# Designing a nanobody against large ribosomal subunit protein eL14

Target eL14 sequence: MTAIEVGRICVKATGREAGKRCVIVDLADKSFVLVTGPKSVTGVRRRRANINHVEPLQDKVEIKRGATDEEVAEALKKLEKQKK

Starting nanobody sequence: QVQLVESGGGSVQAGGSLRLSCAASGVNFVPLIMGWFRQAPGKQREFVAAIRWIRGITNYADSVKGRFTITRDNAKNTMYLQMDSLKPEDTAVYYCNAANYSNRIGETNYWGQGTQVTVSS

The predicted pose of the binder on its target:
């Protein structure tokens, strides 16, 4: 079972960025999360997203709450190298 | 690789209906999410609708809610857009878009070549 949490990889389900992957970097409130692709990696800009407009995936990265785009990009590189 | 082929476009008068199809084919393609975008001349491409493939959850742009319905035929890897109560402002090239379930992070989505929809007043 996949959870909405910091480090969760999701796909955007609506808007200009629909279909693109992103990472949850903060739990803003009950209805919104802060996500980033980052833009340089997935095309998704760092922004608030409605929790109902993202689909959580199985994969997760290890990051701290509020991680920078650079930290997320590095975590995604590490995950990609662990492809098994 | 993965190919997306749109069909069903055409010309209709305002108030009319059209049904678009997007057939996906390719080796190892398992849809994660598929959707429709549109672009009118001189305007930016805009989101229309999407369907999360496995659970069938749909999302719509506000401008089309209640008029457009996105559905899928899982067995054929095909999605549809039923467009009712068409308005001249719906005139655009409609593009199919798909994310593969097994894409690597940072791999881009697939796009069709587009199908023209023209709505006359």
């Amino acid at each position: 079972m996949t959870a909405i949490e910091v480090g969760r990889i999701c796909v955007k389900a609506t808007g200009r960025e629909a279909g693109k992957r992103c990472v949850i970097v903060d739990l803003a409130d009950k209805s919104f999360v802060l996500v980033t692709g980052p833009k340089s990696v997935t095309g998704v800009r760092r922004r608030r997203a409605n929790i109902n407009h993202v689909e959580p995936l199985q994969d997760k990265v290890e990051i701290k709450r509020g991680a920078t785009d650079e930290e997320v990009a590095e975590a995604l590189k590490k995950l990609e190298k662990q492809k098994k | 690789q993965v190919q997306l082929v749109e069909s069903g476009g055409g010309s209709v008068q305002a108030g009319g209906s059209l049904r678009l199809s997007c057939a996906a084919s390719g080796v190892n393609f398992v849809p994660l999410i598929m959707g429709w975008f549109r672009q009118a001349p001189g305007k930016q491409r805009e989101f229309v609708a999407a369907i999360r493939w496995i659970r069938g959850i749909t999302n719509y742009a506000d401008s089309v809610k209640g008029r457009f319905t996105i559905t899928r035929d899982n067995a054929k890897n095909t999605m549809y857009l039923q467009m009712d109560s068409l308005k001249p402002e719906d005139t655009a090239v409609y593009y199919c878009n798909a994310a593969n379930y097994s894409n690597r992070i940072g791999e881009t989505n697939y796009w069709g070549q587009g199908t023209q929809v023209t709505v006359s007043s």

The site on eL14 includes a loop spanning Ala13 to Ala18, strands carrying Ile9, Val11, Arg21 and Glu55, and a helix carrying Leu76 and Glu80. The nanobody meets it with all three binding loops (CDR1, CDR2 and CDR3) and its framework residues Phe37 and Phe47. Numbering is sequential along each chain and follows no antibody scheme.

All structures here are computed, and the effects on binding are predictions that no experiment has tested. Each candidate makes two substitutions in the best design so far, initially the starting nanobody, and is compared with it.

## Asn59Tyr and Arg104Gly

Problem: What happens with a larger side chain in CDR2 and one removed from CDR3?

Solution: The pair is computed to be strongly unfavorable. Originally, Asn59 rests against target Thr14 and Arg104 forms a salt bridge with target Glu80. The candidate cannot be placed reliably on eL14, so contacts cannot tell us which substitution is responsible. The starting design stays.

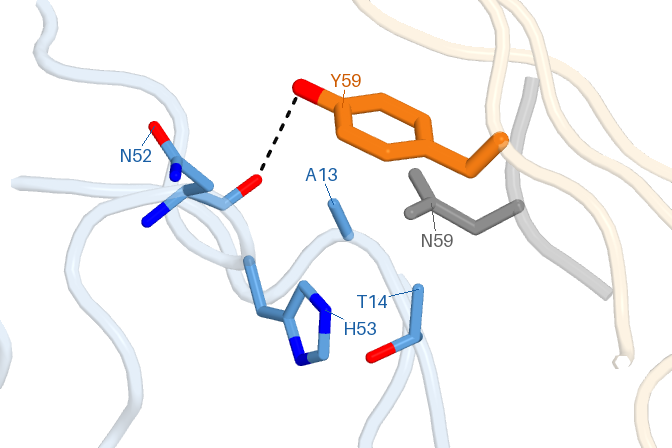
Asn59Tyr near target Ala13, Thr14, Asn52 and His53, with the old side chain gray, the new one orange and target residues blue. Only one of the repeated predictions is pictured each time, with dashes for its possible hydrogen bonds; the description keeps to bonds found in a majority of the models.

## Ala50Ser and Arg52Lys

Problem: How do two conservative substitutions in CDR2 fare?

Solution: They are expected to reduce affinity greatly, and neither is kept. Ala50 only grazes target Ala13, whereas Arg52 packs against it, hydrogen-bonds to the target Asn52 backbone and pairs with target Glu55. Lysine keeps the charge but may not reproduce the bonds of arginine's branched tip. With no dependable model of the new complex, this remains an inference.

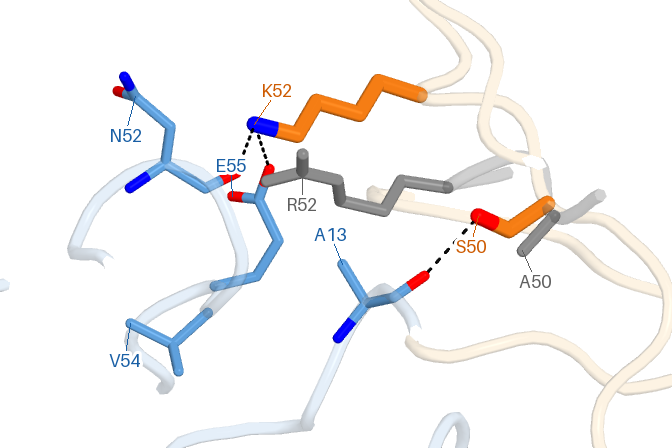
Arg52Lys and Ala50Ser beside target Ala13, Asn52, Val54 and Glu55.

## Leu32Tyr and Arg104Lys

Problem: What follows from an aromatic ring in CDR1 and a different positive side chain in CDR3?

Solution: A large loss of affinity is predicted, so the starting design remains. Leu32 lies against target Val11 and Leu57, where tyrosine may be too bulky. Lysine could in principle still pair with target Glu80, but the candidate's placement is too uncertain to check either idea.

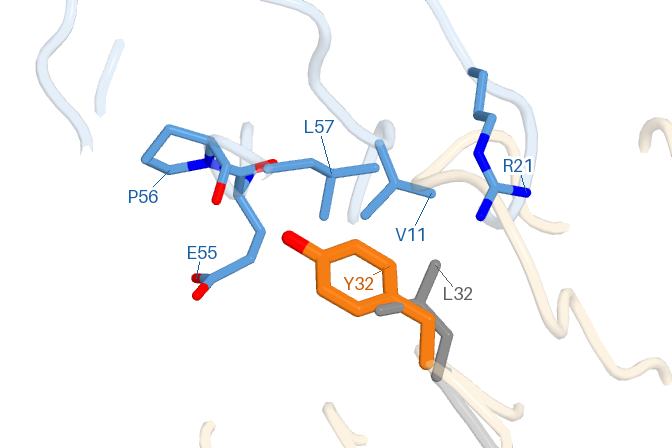
Leu32Tyr, overlaid on the earlier pose, near target Val11, Glu55 and Leu57.

## Asn97Phe and Arg104Asn

Problem: What if CDR3 gains a ring at its base and loses a charge further along?

Solution: This candidate is computed to be favorable and becomes the best design so far. Asn97 hardly reaches target Ala18, but Phe97 packs against it, now joined by binder Phe37. Asn104 gives up the salt bridge and only brushes target Arg21 and Glu80.

Elsewhere, binder Ile33 and Ile105 gain packing with target Val11 and Arg21 respectively, while binder Tyr101 and Asn109 lose hydrogen bonds. Better nonpolar burial plausibly outweighs the polar losses, though neither substitution can be credited alone.

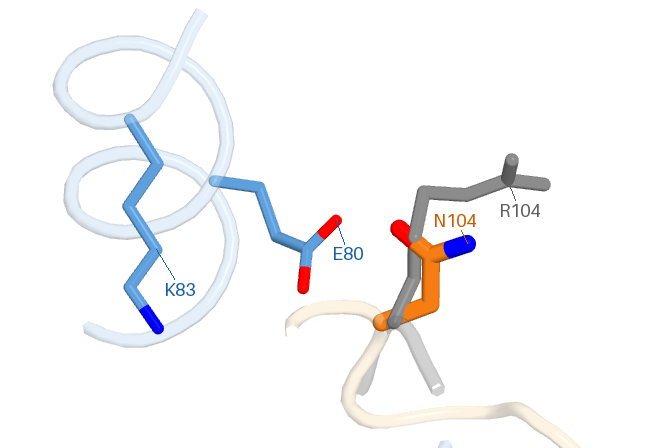
Arg104Asn with target Glu80 and Lys83.

## Leu32Val and Ile105Tyr

Problem: What is the effect of a shorter CDR1 side chain together with a tyrosine in CDR3?

Solution: The pair is expected to enhance affinity, and both substitutions are carried forward. Leu32 at this stage contacts only target Leu57, while Val32 also meets target Val11 and Glu55.

Ile105 packs against target Ile9, Arg21, Thr42, Leu76 and Glu80. Tyr105 lets go of Glu80, keeps the rest, adds target Val41 and hydrogen-bonds to the backbones of target Cys22, Val23 and Gly37. A ring tipped with a hydroxyl seems suited to this pocket, which combines nonpolar walls with available backbone groups.

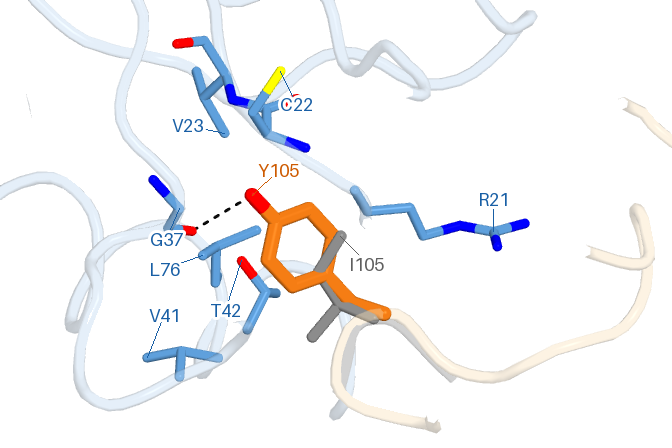
Ile105Tyr among target Arg21, Cys22, Val23, Gly37, Val41, Thr42 and Leu76.

## Phe97Gln and Tyr101Met

Problem: How does CDR3 respond when two rings become flexible chains?

Solution: The computed effect is unfavorable, and both rings stay. Gln97 trades packing against target Ala18 for a hydrogen bond to its backbone. Met101 preserves the main-chain bond to target Arg21 but loses target Leu57, and binder Phe37 parts from target Arg16. The new polar contact apparently does not repay the lost packing.

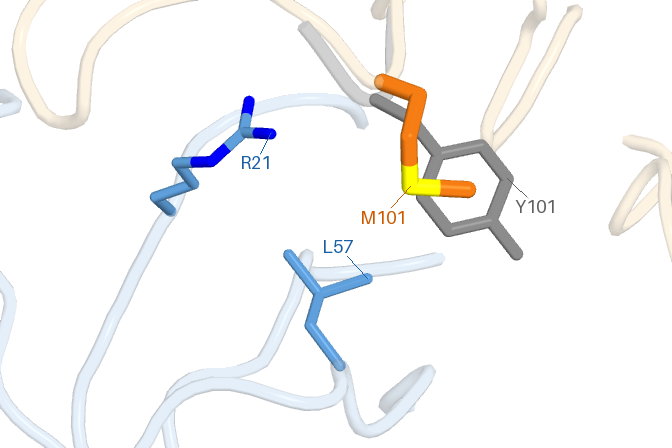
Tyr101Met beside target Arg21 and Leu57.

## Asn103Leu and Tyr105Met

Problem: What do two nonpolar replacements in CDR3 do?

Solution: They are expected to reduce affinity and are dropped. Asn103 only skims target Arg21, whereas Leu103 reaches target Asp59 and Lys83. Met105 retains target Ile9, Arg21, Thr42 and Leu76 but makes none of tyrosine's hydrogen bonds, a likely source of the loss.

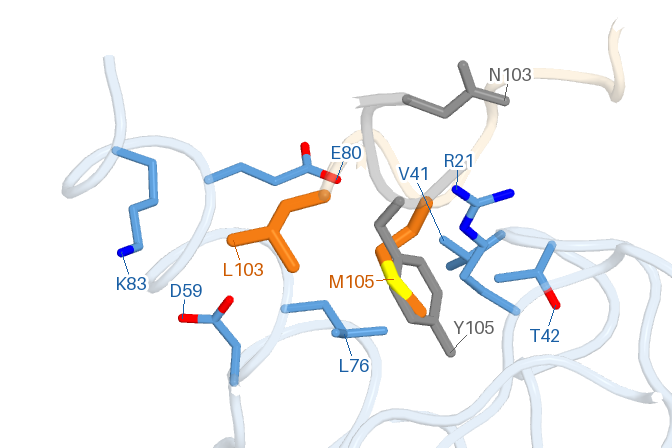
Tyr105Met and Asn103Leu with target Arg21, Thr42, Asp59, Leu76 and Lys83.

## Arg52Leu and Tyr105Ile

Problem: What if CDR2 loses a charge while position 105 returns to isoleucine?

Solution: The combination is computed to be unfavorable and is set aside. Leu52 still touches target Ala13, but lacks arginine's salt bridge to target Glu55 and its bonds to the target backbone at Asn52 and Val54. Ile105 occupies the pocket without hydrogen bonding. New contacts from binder Arg55, Ile57 and Asn59 do not appear to compensate.

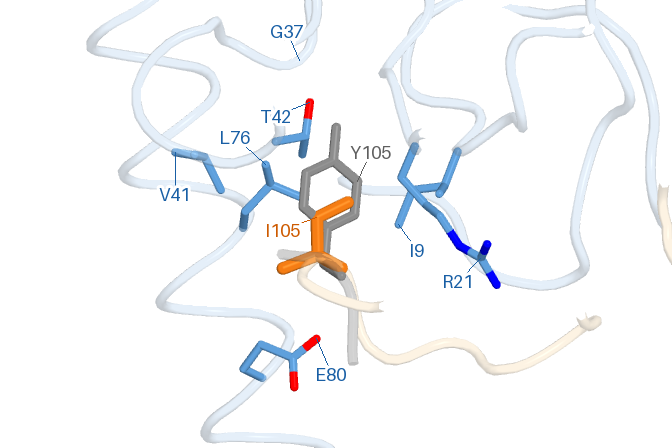
Tyr105Ile among target Ile9, Arg21, Val41, Thr42 and Leu76.

## Asn103Arg and Tyr105Pro

Problem: How does the design fare with an added arginine and a proline in CDR3?

Solution: Predicted affinity falls, so neither is adopted. Arg103, like asparagine, makes only glancing contact with target Arg21. Pro105 just brushes target Arg21, Val41 and Glu80, probably because its compact ring cannot extend into the space tyrosine fills.

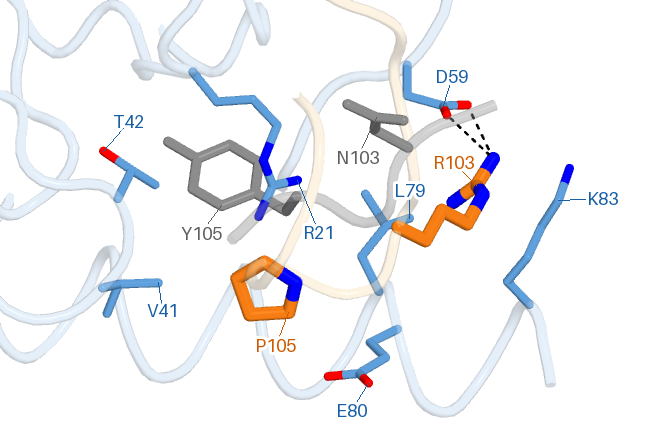
Tyr105Pro and Asn103Arg near target Arg21, Val41, Asp59 and Glu80.

## Arg55Tyr and Ala99Tyr

Problem: What comes of adding a tyrosine to both CDR2 and CDR3?

Solution: The result is computed to be highly unfavorable, and the candidate is discarded. In the best design so far, Arg55 forms a salt bridge with target Glu55 and Ala99 sits against target Gly19. Losing the charge or crowding that close approach could each be costly, but no credible bound arrangement emerges to distinguish them.

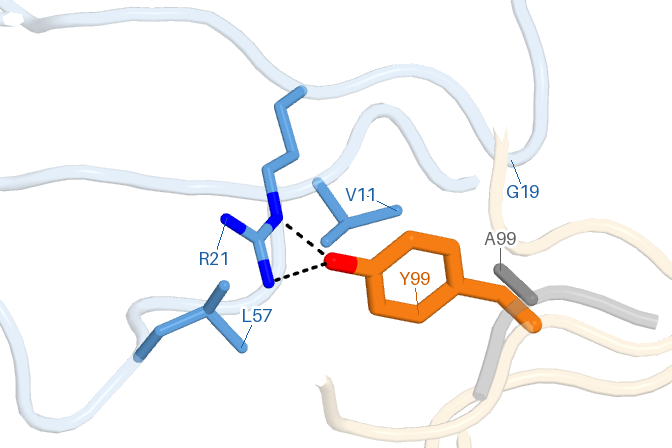
Ala99Tyr near target Val11, Gly19, Arg21 and Leu57.

## Asn100Val and Tyr105Asn

Problem: What happens when CDR3 loses one asparagine and gains another?

Solution: Affinity is expected to drop, and the best design so far stands. Asn100 bonds through its backbone to target Arg21 and Tyr105 fills the pocket, yet neither replacement holds a consistent contact. Binder Asn109 also loses target Ala18 and Gly19. Fresh bonds from binder Tyr101 to target Asp59 and from binder Asn103 to target Lys83 seem insufficient.

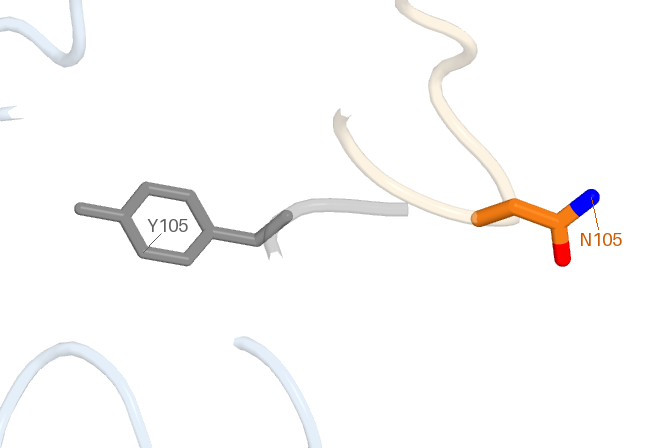
Tyr105Asn, with the old binder overlaid on the new pose and no target residue close enough to draw.

## Asn103His and Gly106Arg

Problem: How do larger side chains on either side of Tyr105 affect the design?

Solution: The pair is computed to be roughly neutral and is not carried forward. Both original residues make only marginal contact. His103 hydrogen-bonds to target Asp59 and leans on target Lys83, while Arg106 packs against target Val41. These added contacts do not explain the unchanged outcome.

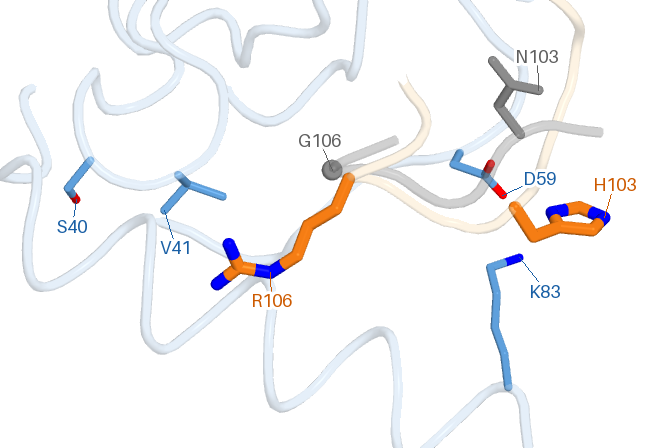
Asn103His and Gly106Arg near target Ser40, Val41, Asp59 and Lys83, with the old binder overlaid on the new pose.

## Asn59Thr and Tyr105Ala

Problem: What does a threonine in CDR2 do alongside an alanine in CDR3?

Solution: Together they are expected to reduce affinity sharply, and both are rejected. Thr59 exchanges packing against target Thr14 for a bond to the target Ala13 backbone. Ala105 offers only a main-chain bond to target Glu80. Emptying the pocket is the likelier cause, although it is not tested separately.

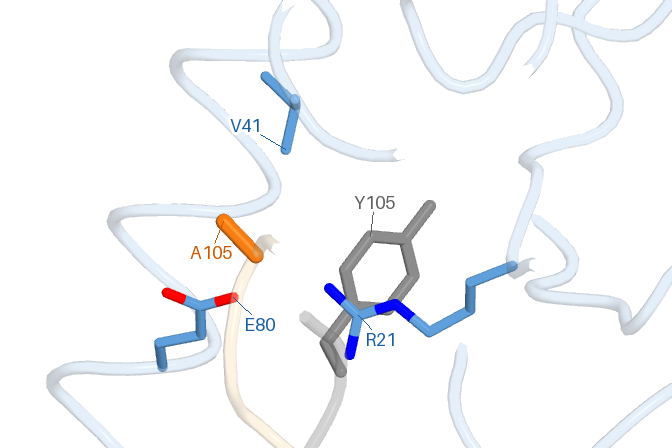
Tyr105Ala near target Arg21, Val41 and Glu80, with the old binder overlaid on the new pose.

## Ile33Asp and Arg55Met

Problem: What if CDR1 gains a negative charge and CDR2 loses a positive one?

Solution: This is computed to be very unfavorable, so the design stays as it is. Ile33 covers target Ala13, a nonpolar setting that probably suits aspartate poorly, and methionine cannot replace the salt bridge from Arg55 to target Glu55. This reasoning rests on the old contacts, because the new complex cannot be modeled with confidence.

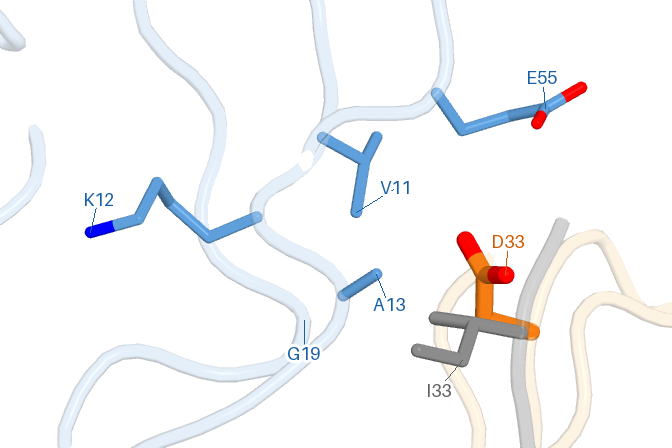
Ile33Asp, overlaid on the earlier pose, near target Val11, Ala13 and Glu55.

## Tyr101Phe and Tyr105Phe

Problem: What is the effect of removing two hydroxyl groups from CDR3?

Solution: The change is expected to reduce affinity, and both tyrosines remain. Phe101 keeps target Leu57 but loses its main-chain bond to target Arg21. Phe105 still packs against target Ile9, Arg21 and Leu76, and adds target Leu79 and Glu80. However, the bonds to target Cys22, Val23 and Gly37 vanish, suggesting that the hydroxyl helps seat the ring.

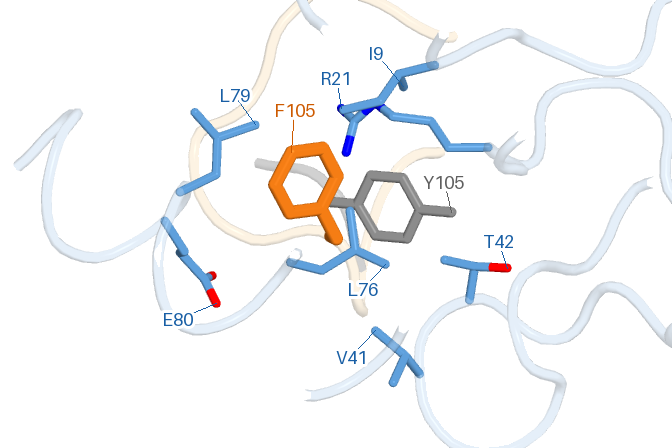
Tyr105Phe among target Ile9, Arg21, Leu76, Leu79 and Glu80.

## Asn59Ile and Tyr105Trp

Problem: How do a nonpolar CDR2 residue and a larger CDR3 ring perform?

Solution: They are computed to be unfavorable and are not retained. Ile59 contacts target Ala13 and His53 in place of Thr14. Trp105 meets target Arg21, Val41, Thr42 and Leu76 but misses target Ile9 and the backbone bonds, perhaps because its shape and hydrogen-bond donor fit the pocket less well.

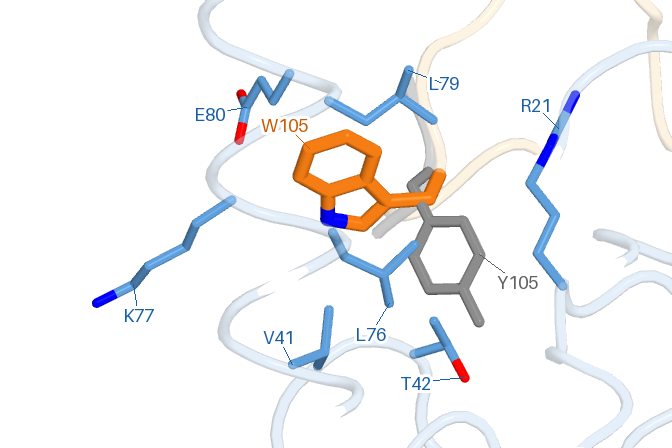
Tyr105Trp beside target Arg21, Val41, Thr42 and Leu76.

## Val32Tyr and Tyr105Val

Problem: What happens when CDR1 and CDR3 swap a valine and a tyrosine?

Solution: Much weaker binding is predicted, and the swap is declined. Tyr32 keeps target Leu57 but loses target Val11 and Glu55. Val105 reaches only target Arg21 and Leu76, with no hydrogen bonds. Both losses may contribute, despite a new contact between binder Phe97 and target Gly19.

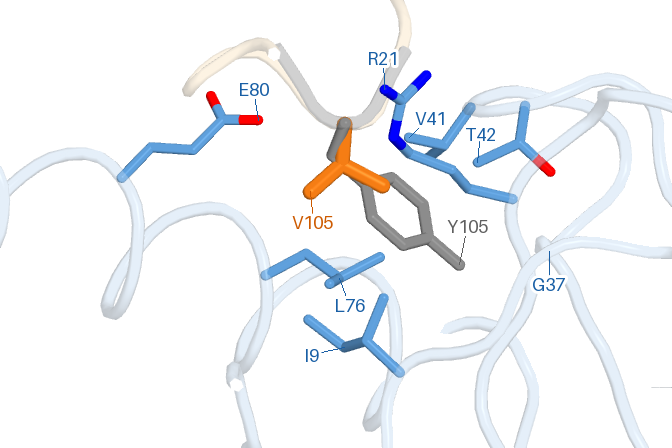
Tyr105Val among target Ile9, Arg21, Val41, Thr42 and Leu76.

## The resulting design and what eL14 favors

The best design overall carries Leu32Val, Asn97Phe, Arg104Asn and Ile105Tyr. Its interface is modeled with confidence, and it is computed to be far more favorable than the start.

Final sequence: QVQLVESGGGSVQAGGSLRLSCAASGVNFVPVIMGWFRQAPGKQREFVAAIRWIRGITNYADSVKGRFTITRDNAKNTMYLQMDSLKPEDTAVYYCFAANYSNNYGETNYWGQGTQVTVSS

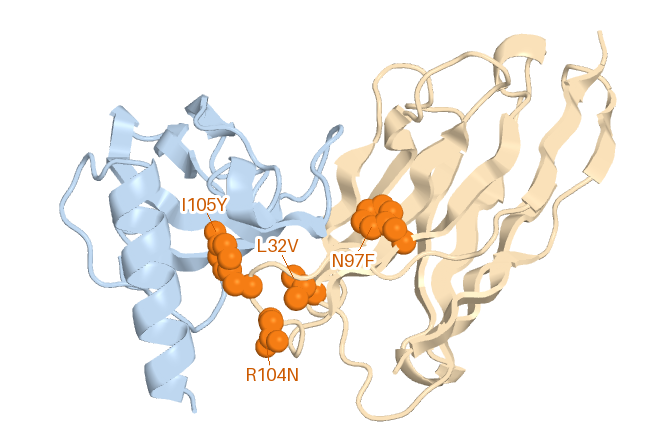
The final complex, with eL14 pale blue, the nanobody pale orange and the substituted side chains as orange spheres.

The predictions favor tyrosine at binder position 105, where it combines packing with hydrogen bonds to the target backbone at Cys22, Val23 and Gly37. Every candidate that replaces it fares worse, though each also carries a second substitution.

Around target Ala18, the models favor aromatic packing from binder Phe37, Phe47 and Phe97. Compact nonpolar residues at binder positions 32 and 33, together with Tyr101, cover target Val11, Ala13 and Leu57. Binder Arg52 and Arg55 supply the positive charge for target Glu55, and a small residue at binder position 99 appears to suit target Gly19.

As far as paired substitutions allow a judgment, the predictions argue against tyrosine at binder position 32 or 99, aspartate at 33, and replacing either of those CDR2 arginines. The salt bridge from position 104 appears dispensable, and extra contacts from 103 and 106 bring no evident gain. The favored binder keeps its nonpolar packing and satisfies the backbone groups inside the target's pocket.